Interviewer: What surface of the target does this binder cover?

Designer: The target is GroES, the bacterial co-chaperonin. The binder, a helical miniprotein of 94 residues, covers a largely hydrophobic strand near the target's C-terminus and the charged loops around it.

Interviewer: Here is the target sequence: MPRTKSETAKQVEVRPLGDRVLIRPLEETESMRGGLYIPDTAKEKPQQGEVLAVGPGRIEDGKRILMEVEVGQRVLYGKYTGSELTLNDEQLLFVRESEILAVVS

And here is the starting binder: GEEELEEELDRFFARAAAYMLSRRFRRYLRRLIRRFGLDREIARLVMEYQGRRQFRRRLPRLGLSPRQERLFRRRIRRTARRAFREIERELYSQ

In silico complex, binder last:
């Protein structure tokens, strides 16, 4: 059964590892609200999503590589990337930082 | 001291600009522009993001204070915008 603890811990229930980023895909209406133009001539539609959680970054040569995205940012990412999951009736996506194309807001 | 750090930062940003202007990166960006039909504003955001990722890999080696990191971030953004202006005409010329 859901509990008040579940309500207060929503943002920390899933913690990405390494360079992974948890994204809430944006619906088409929300993407238009963000002011981002996708030209009619586009061959593919890039996906947009809101960053919900960010991993600590990979360790390379004994040093942590800082993540370039932050919670709350809107990002572009390629279709067919990431691992899908459903959490609390939300369709979410894990992507690696390298699969993100840009931060748009 | 501060003068030595400033010289190191100048070399660092020169290398970052060279990366952003590299043939490999320009080919990558052109491919994305054609594939997704990106306009100039979005292509600039791609360059800014990818440039920041490259800088972040080297950031721990510089030992910057939080205040210096904020100044560093502003300079990264300027560097990326300047680099984008140098290649923008090539990417979007008629």

What is the evidence for each substitution made in the binder?

Designer: The structures are computer models, and the effects on binding are predicted from them, not measured.

Interviewer: The first candidate has F36L and L45F. Binder Phe36 lies against target Glu44, Lys45, Pro46 and Leu101, and binder Leu45 against target Val104. Is it predicted to bind worse than the starting design?

Designer: Yes, far worse. The model cannot place it reliably, so there are no new contacts to interpret.

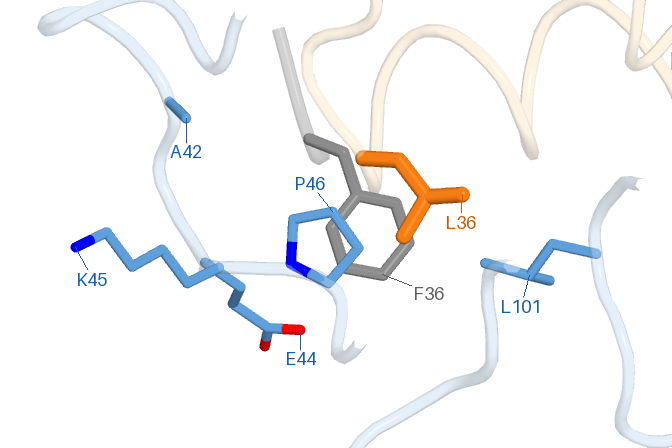
F36L laid onto the earlier pose near target Glu44, Pro46 and Leu101, with the old side chain gray, the new one orange and target residues blue. Only one of the repeated predictions is pictured each time, with dashes for its possible hydrogen bonds; a bond that most other predictions lack is treated as absent in the text.

Interviewer: Next come E7R, F36P and Y49F. Binder Glu7 has no stable contact, and Phe36 sits as before. Binder Tyr49 covers target Glu68, Val69 and Ile100 through Val103, and hydrogen-bonds to the Glu97 backbone. Is predicted binding unchanged?

Designer: No, it drops sharply, again without a reliable pose. Proline removes the ring and may disrupt the second helix, but its effect isn't isolated.

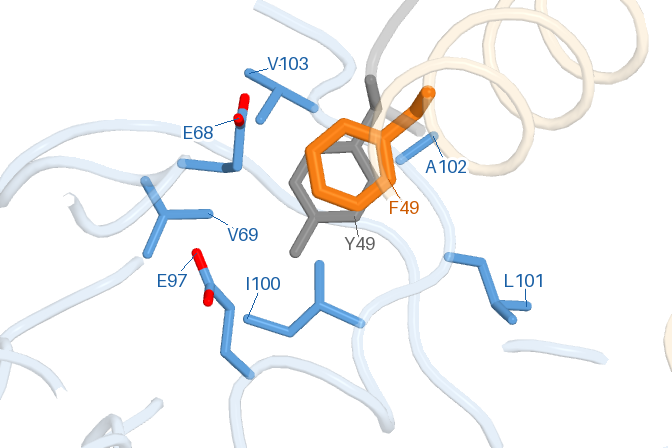
Y49F beside target Glu68, Glu97 and Ile100 through Val103.

Interviewer: Now Y49F comes with L29I and E69R, at two binder positions lacking stable contacts. Sort the prediction: stronger, weaker or no change.

Designer: Essentially no change. Binder Phe49 keeps the packing but loses the hydrogen bond, suggesting that the hydroxyl is dispensable. Binder Ile29 makes no lasting contact, and Arg69 grazes target Leu66.

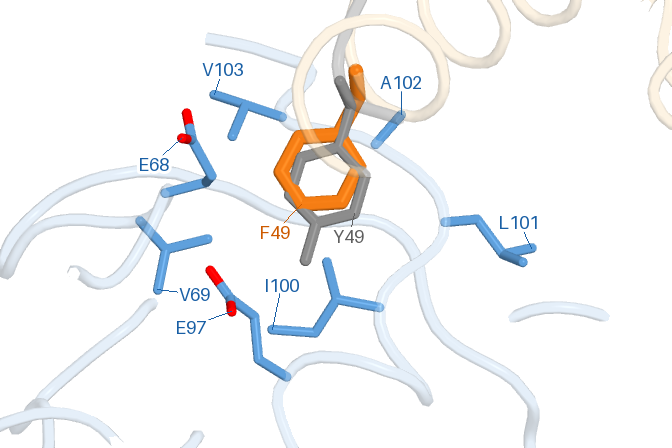
Y49F among target Val69, Glu97 and Leu101.

Interviewer: Take D39Y, L45F and R61W. Binder Asp39 has no regular partner, Leu45 meets target Val104, and Arg61 brushes target Lys63. Does the modelled grip weaken or strengthen?

Designer: It weakens. Binder Tyr39 rests on target Tyr37 and Pro39, Phe45 on target Val104, and Trp61 on target Lys63. The added packing doesn't explain the loss.

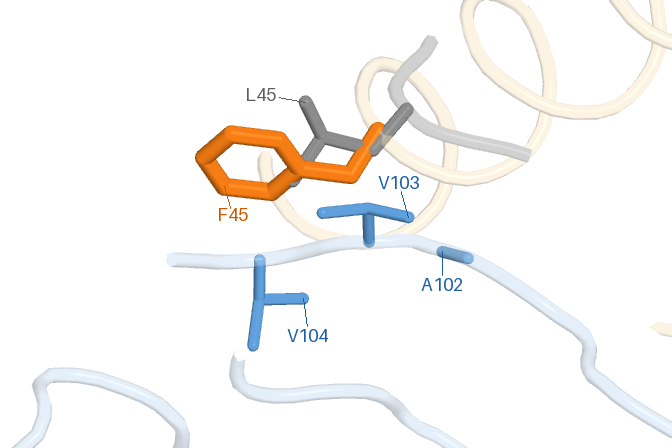
L45F beside target Ala102, Val103 and Val104.

Interviewer: F36L and L45A shrink the side chains lying on target Pro46 and Val104, respectively. Is this expected to be a worse binder than the running best?

Designer: Yes, it is. Binder Leu36 keeps only target Pro46, Ala45 hardly reaches the strand, and Arg35 loses its backbone hydrogen bonds to target Lys43 and Glu44. The ring may help seat that loop, though either substitution could contribute.

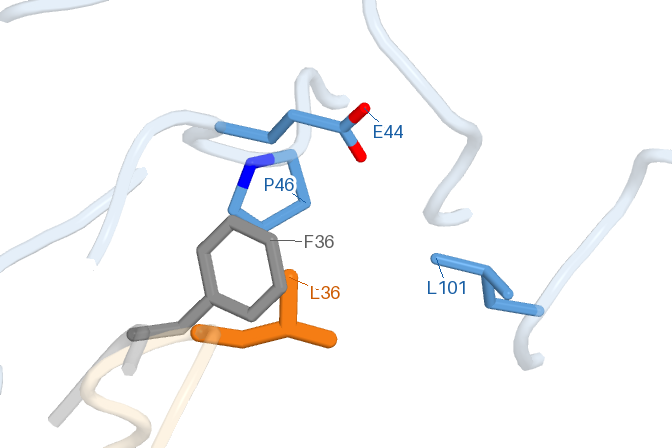
F36L near target Glu44, Pro46 and Leu101, with the old binder laid onto the new pose.

Interviewer: Consider I42A, V46T and R56K. Binder Ile42 grazes target Leu76, and Val46 meets target Ala102. Binder Arg56 lies along target Leu66 through Glu68, bonding to the Met67 backbone and pairing with Glu68. Help, hindrance or neither?

Designer: Neither, by prediction. Binder Ala42 still grazes target Leu76, and Thr46 shifts to target Leu101. Binder Lys56 touches target Ile65 and Glu68 and pairs with Glu97, so keeping the charge may compensate.

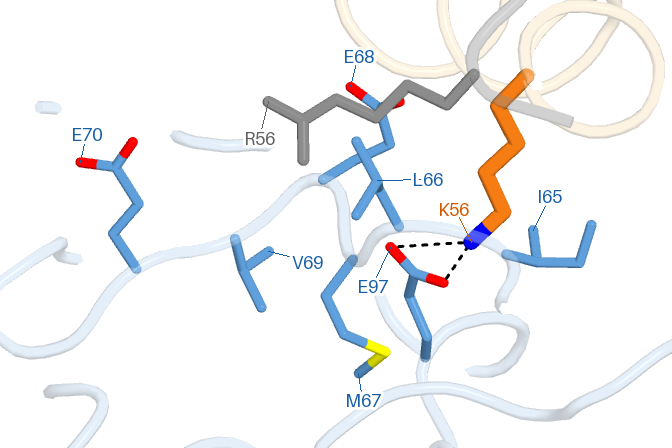
R56K with target Ile65, Glu68 and Glu97.

Interviewer: What about R35Q, G37I and Q50M? Binder Arg35 has those backbone bonds plus a salt bridge to target Glu44. Binder Gly37 skims target Pro39 and Ala42, and Gln50 skims target Ile100 and Leu101. Is predicted binding worse?

Designer: Yes, worse. Binder Gln35 has just a hydrogen bond to target Glu44, Ile37 meets target Ala42, and Met50 loses touch. The lost polar contacts may outweigh the new packing.

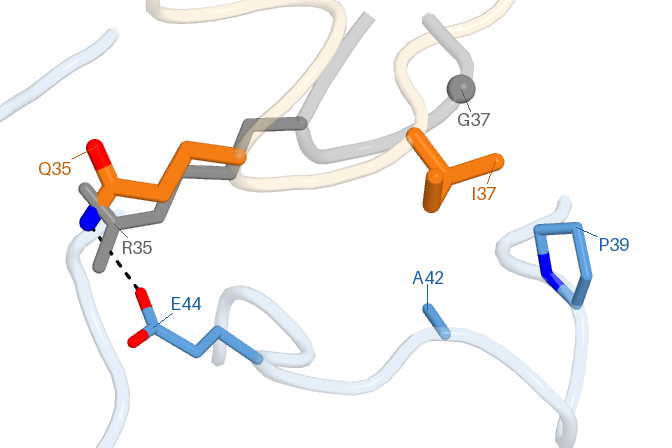
R35Q and G37I near target Pro39, Ala42 and Glu44.

Interviewer: Next are L32I, P60T and R61D. The old residues lightly touch target Leu101, Arg64 and Lys63, respectively. Do they leave predicted binding unchanged?

Designer: No, it goes up, and this becomes the running best, with all three carried forward. Binder Ile32 settles onto target Leu101, while Thr60 still skims target Arg64. Binder Asp61 forms a salt bridge with target Lys63, and binder Arg57 gains one with the target's own Asp61. Better charge matching and closer packing could both contribute.

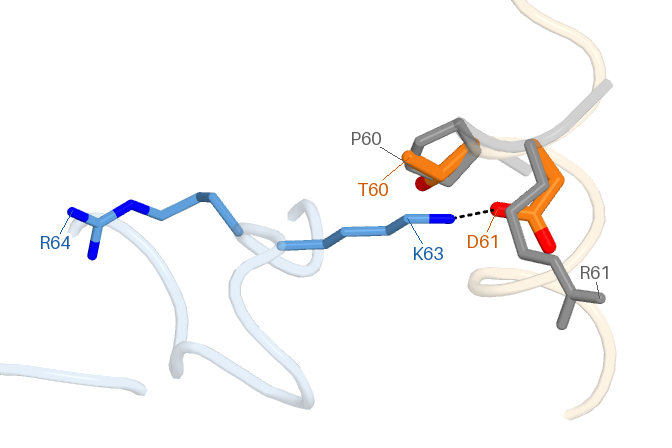
P60T and R61D beside target Lys63 and Arg64.

Interviewer: Then come R57Y and D61Q. Binder Arg57 pairs with target Glu60 and Asp61 and touches Ile65, while binder Asp61 pairs with target Lys63. Which bin: stronger, weaker or no change?

Designer: No real change is predicted. The salt bridges go, though binder Tyr57 keeps target Ile65 and Gln61 grazes target Lys63. Removing the arginine from near that lysine may relieve enough repulsion to compensate.

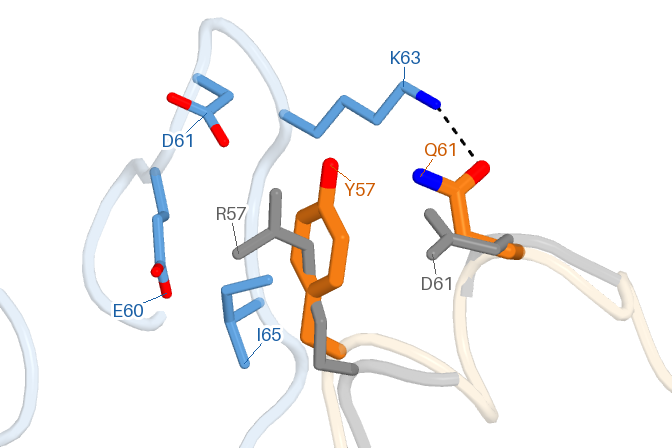
R57Y and D61Q with target Glu60, Asp61, Lys63 and Ile65.

Interviewer: Take L45Y, Y49F and R53L. Binder Leu45 now skims the strand, and Tyr49 covers it while bonding to target Glu97. Binder Arg53 meets target Glu68 and Ser98, near target Arg58. Do these weaken or strengthen the predicted grip?

Designer: Neither. Binder Tyr45 still only skims, Phe49 trades the hydrogen bond for contact with target Val69, and Leu53 touches target Glu68, Glu97 and Ser98. Preserved packing may be enough.

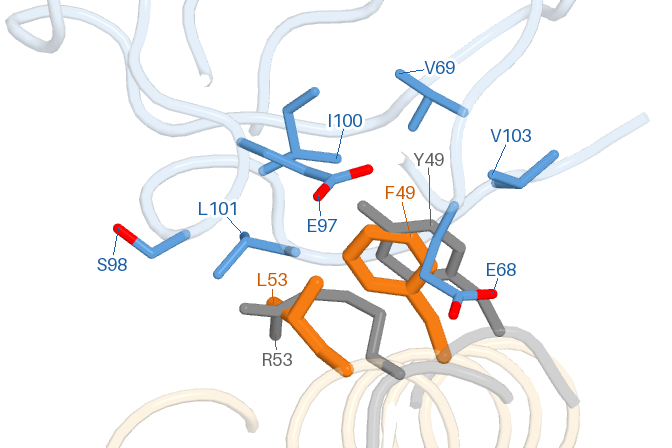
Y49F and R53L near target Glu68, Glu97, Ser98 and Leu101.

Interviewer: With L45M, V46M and T60Y, the old contacts are all light: the first two on the strand, the third on target Arg64. Is the modelled binder worse afterward?

Designer: Yes, it binds worse in the model. The new side chains rest on target Val104, Ala102 and Lys63, respectively. Those contacts offer no clear explanation.

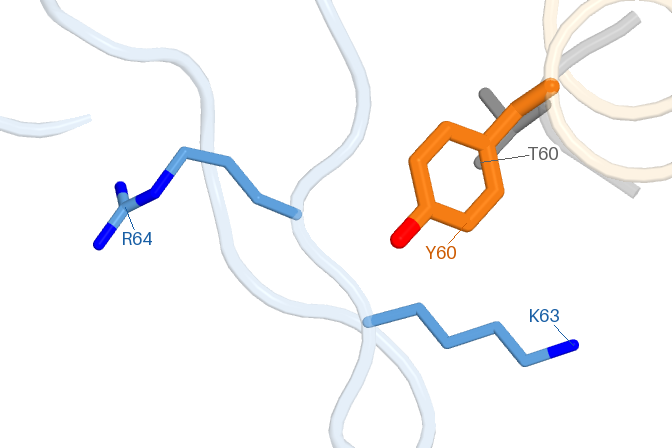
T60Y beside target Lys63 and Arg64.

Interviewer: Now R35Q, F36M and L45K. Binder Arg35 pairs with target Glu44, Phe36 contacts target Glu44, Pro46, Gly78 and Leu101, and Leu45 brushes the strand. What is your verdict?

Designer: A predicted hindrance. Binder Gln35 makes backbone bonds but no salt bridge, Met36 misses target Gly78, and Lys45 bonds to the backbone of target Val104. Binder Tyr49 also loses its hydrogen bond. Flexible methionine may replace the flat ring poorly, but it isn't tested alone.

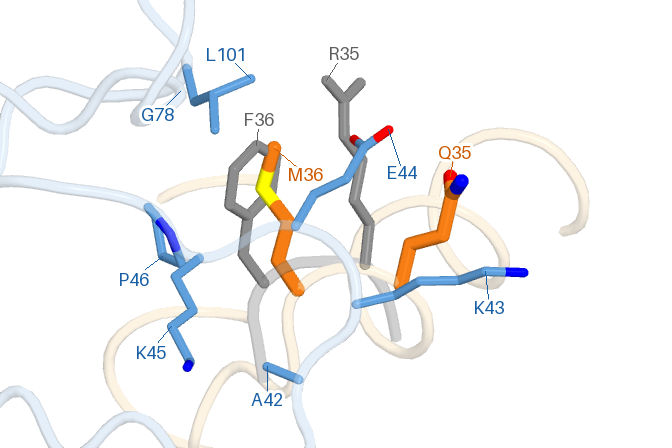
F36M and R35Q with target Glu44, Pro46, Gly78 and Leu101.

Interviewer: Consider F36Y, L38Y and R56W. Binder Phe36 sits as just described, Leu38 grazes target Pro46 and Leu76, and Arg56 lies on target Ile65 and Leu66. Is this candidate worse than the running best?

Designer: Yes, it is predicted to be far worse. Binder Tyr36 keeps only target Glu44, Tyr38 loses contact, and Arg35 loses its backbone bond. Binder Trp56 bonds to the backbone of target Leu66 and Met67, and contacts appear at target Leu36, Ile38 and Pro39. The added bulk seems to shift the binder's seating.

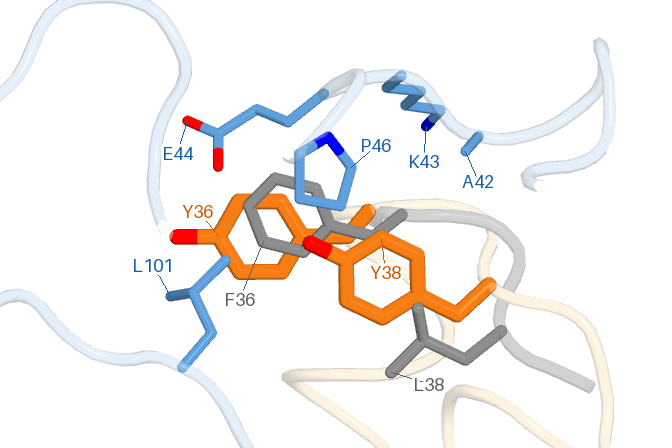
F36Y and L38Y near target Glu44, Pro46 and Leu101, with the old binder laid onto the new pose.

Interviewer: R35Q and G37S replace the arginine paired with target Glu44 and a glycine now without stable contact. Is computed binding unchanged?

Designer: Yes, about the same. Binder Gln35 touches and hydrogen-bonds to target Glu44, while Ser37 brushes target Pro39 and Ala42. That salt bridge appears dispensable here.

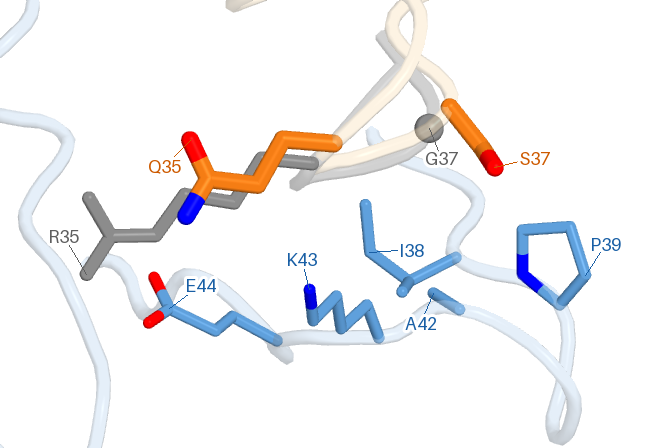
R35Q and G37S beside target Pro39, Ala42 and Glu44.

Interviewer: Pair R35Q instead with R56L, replacing the arginine on target Ile65 and Leu66. Stronger binder, weaker binder or no change?

Designer: Weaker, in the prediction. Binder Gln35 still bonds to target Glu44, and Leu56 meets target Leu66 and Glu68, but Arg57 loses its bridge to target Asp61. Since R35Q is tolerated alongside G37S, I suspect the loss of positive charge at binder position 56, near target Glu68.

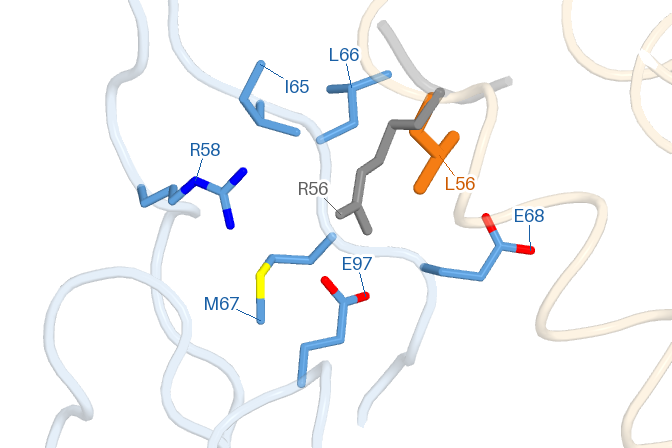
R56L with target Ile65, Leu66 and Glu68.

Interviewer: Next are R53E, R56M and R73K. Binder Arg53 touches target Glu68 and Ser98, Arg56 sits as before, and Arg73 pairs with target Glu68. Does the expected grip tighten or loosen?

Designer: It loosens greatly. Binder Glu53 and Lys73 make only glancing contacts, and Met56 keeps just target Leu66. Removing positive charge and adding a carboxylate near target Glu68 probably suits this acidic patch poorly.

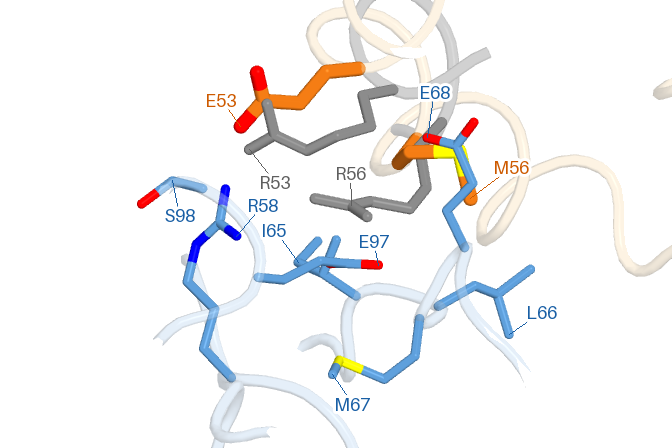
R56M and R53E near target Leu66, Glu68, Glu97 and Ser98.

Interviewer: Take R35H, L45V and R57Q. Binder Arg35 pairs with target Glu44, Leu45 skims the strand, and Arg57 pairs with target Glu60 and Asp61. Is this a worse binder in the model?

Designer: Yes, worse. Binder His35 bonds to target Lys43 and Glu44, Val45 no longer reaches target Val104, and Gln57 keeps only target Ile65. Losing salt bridges at both sites may cost more than losing them at either.

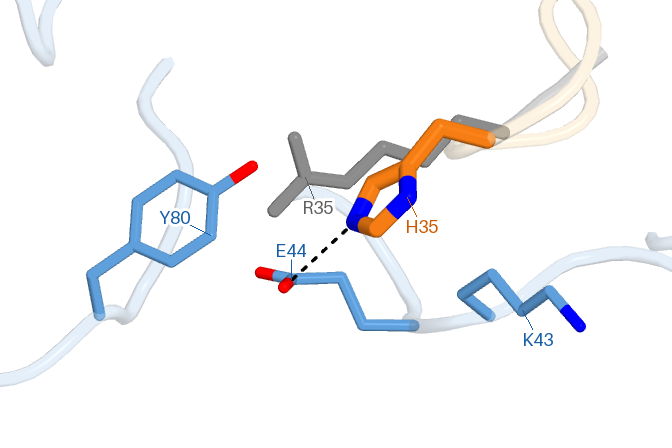
R35H beside target Lys43, Glu44 and Tyr80.

Interviewer: F36Y and Y92A change the ring lying on target Pro46 and Leu101 and a tyrosine without stable contact. Help, hindrance or neither?

Designer: A large predicted hindrance. Binder Tyr36 keeps the old contacts and adds target Lys45, while Ala92 stays out of contact, so the contacts don't explain it. Burying a hydroxyl may be costly, which would fit both F36Y candidates, though Y92A could affect the binder's fold.

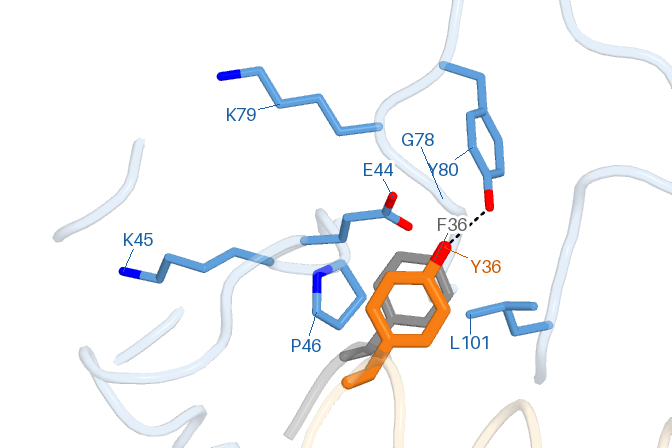
F36Y among target Glu44, Lys45, Pro46, Gly78 and Leu101.

Interviewer: Consider F12L and Y49F. Binder Phe12 has no stable contact, and Tyr49 covers target Ile100 through Val103 and bonds to Glu97. Is this candidate predicted to bind worse than the running best?

Designer: No, better, and both substitutions are kept. Binder Phe49 loses the hydrogen bond but adds target Glu68 and Val69, and binder Gln50 bonds to the backbone of target Ile100. The ring may settle more closely, but earlier candidates with Y49F show no gain, so F12L or the surrounding sequence may matter.

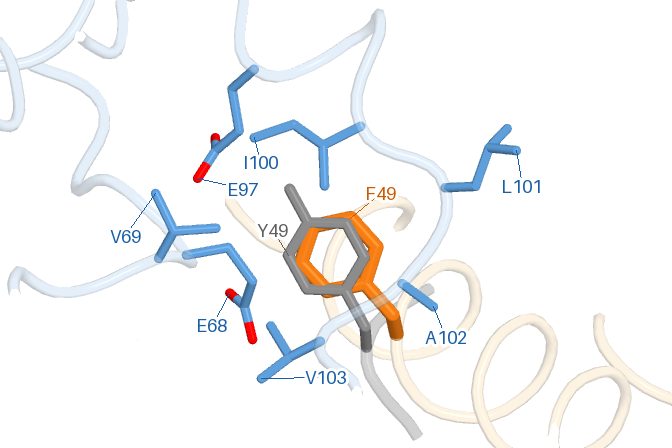
Y49F with target Glu68, Val69, Glu97 and Ile100 through Val103.

Interviewer: Which design is best overall?

Designer: That one, carrying F12L, L32I, Y49F, P60T and R61D. It is predicted to bind far better than the start, with a confidently modelled interface.

Its sequence is: GEEELEEELDRLFARAAAYMLSRRFRRYLRRIIRRFGLDREIARLVMEFQGRRQFRRRLTDLGLSPRQERLFRRRIRRTARRAFREIERELYSQ

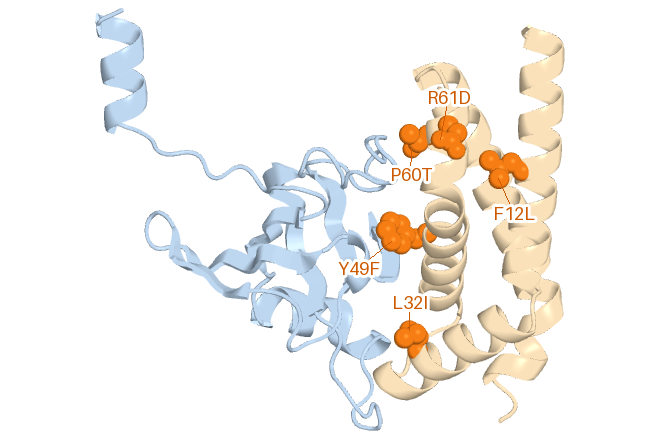
The whole final complex, with the target pale blue, the binder pale orange and side chains that differ from the start as orange spheres.

Interviewer: What does this target want from a binder?

Designer: The predictions favor two aromatic anchors: binder Phe36 against target Pro46, Gly78 and Leu101, and binder Phe49 across target Val69 and Ile100 through Val103. Tyrosine also fits at binder position 49. Binder Ile32, Leu45 and Val46 add moderately sized hydrophobic side chains along the strand, while binder Arg35 and Gln50 hydrogen-bond to the target's backbone.

Around that core, they favor matching charges. Binder Arg52, Arg56 and Arg73 pair with target Glu68, with binder Arg53 nearby, and lysine appears tolerable at position 56. Binder Arg57 faces target Glu60 and Asp61, and binder Asp61 faces target Lys63, although those two binder residues can be replaced together at little predicted cost.

They disfavor replacing binder Phe36, since every candidate that does so fares worse, and stripping positive charge from around target Glu68. Extra bulk at binder position 45 brings no predicted gain. Because the substitutions all come in combinations, these preferences remain inferences.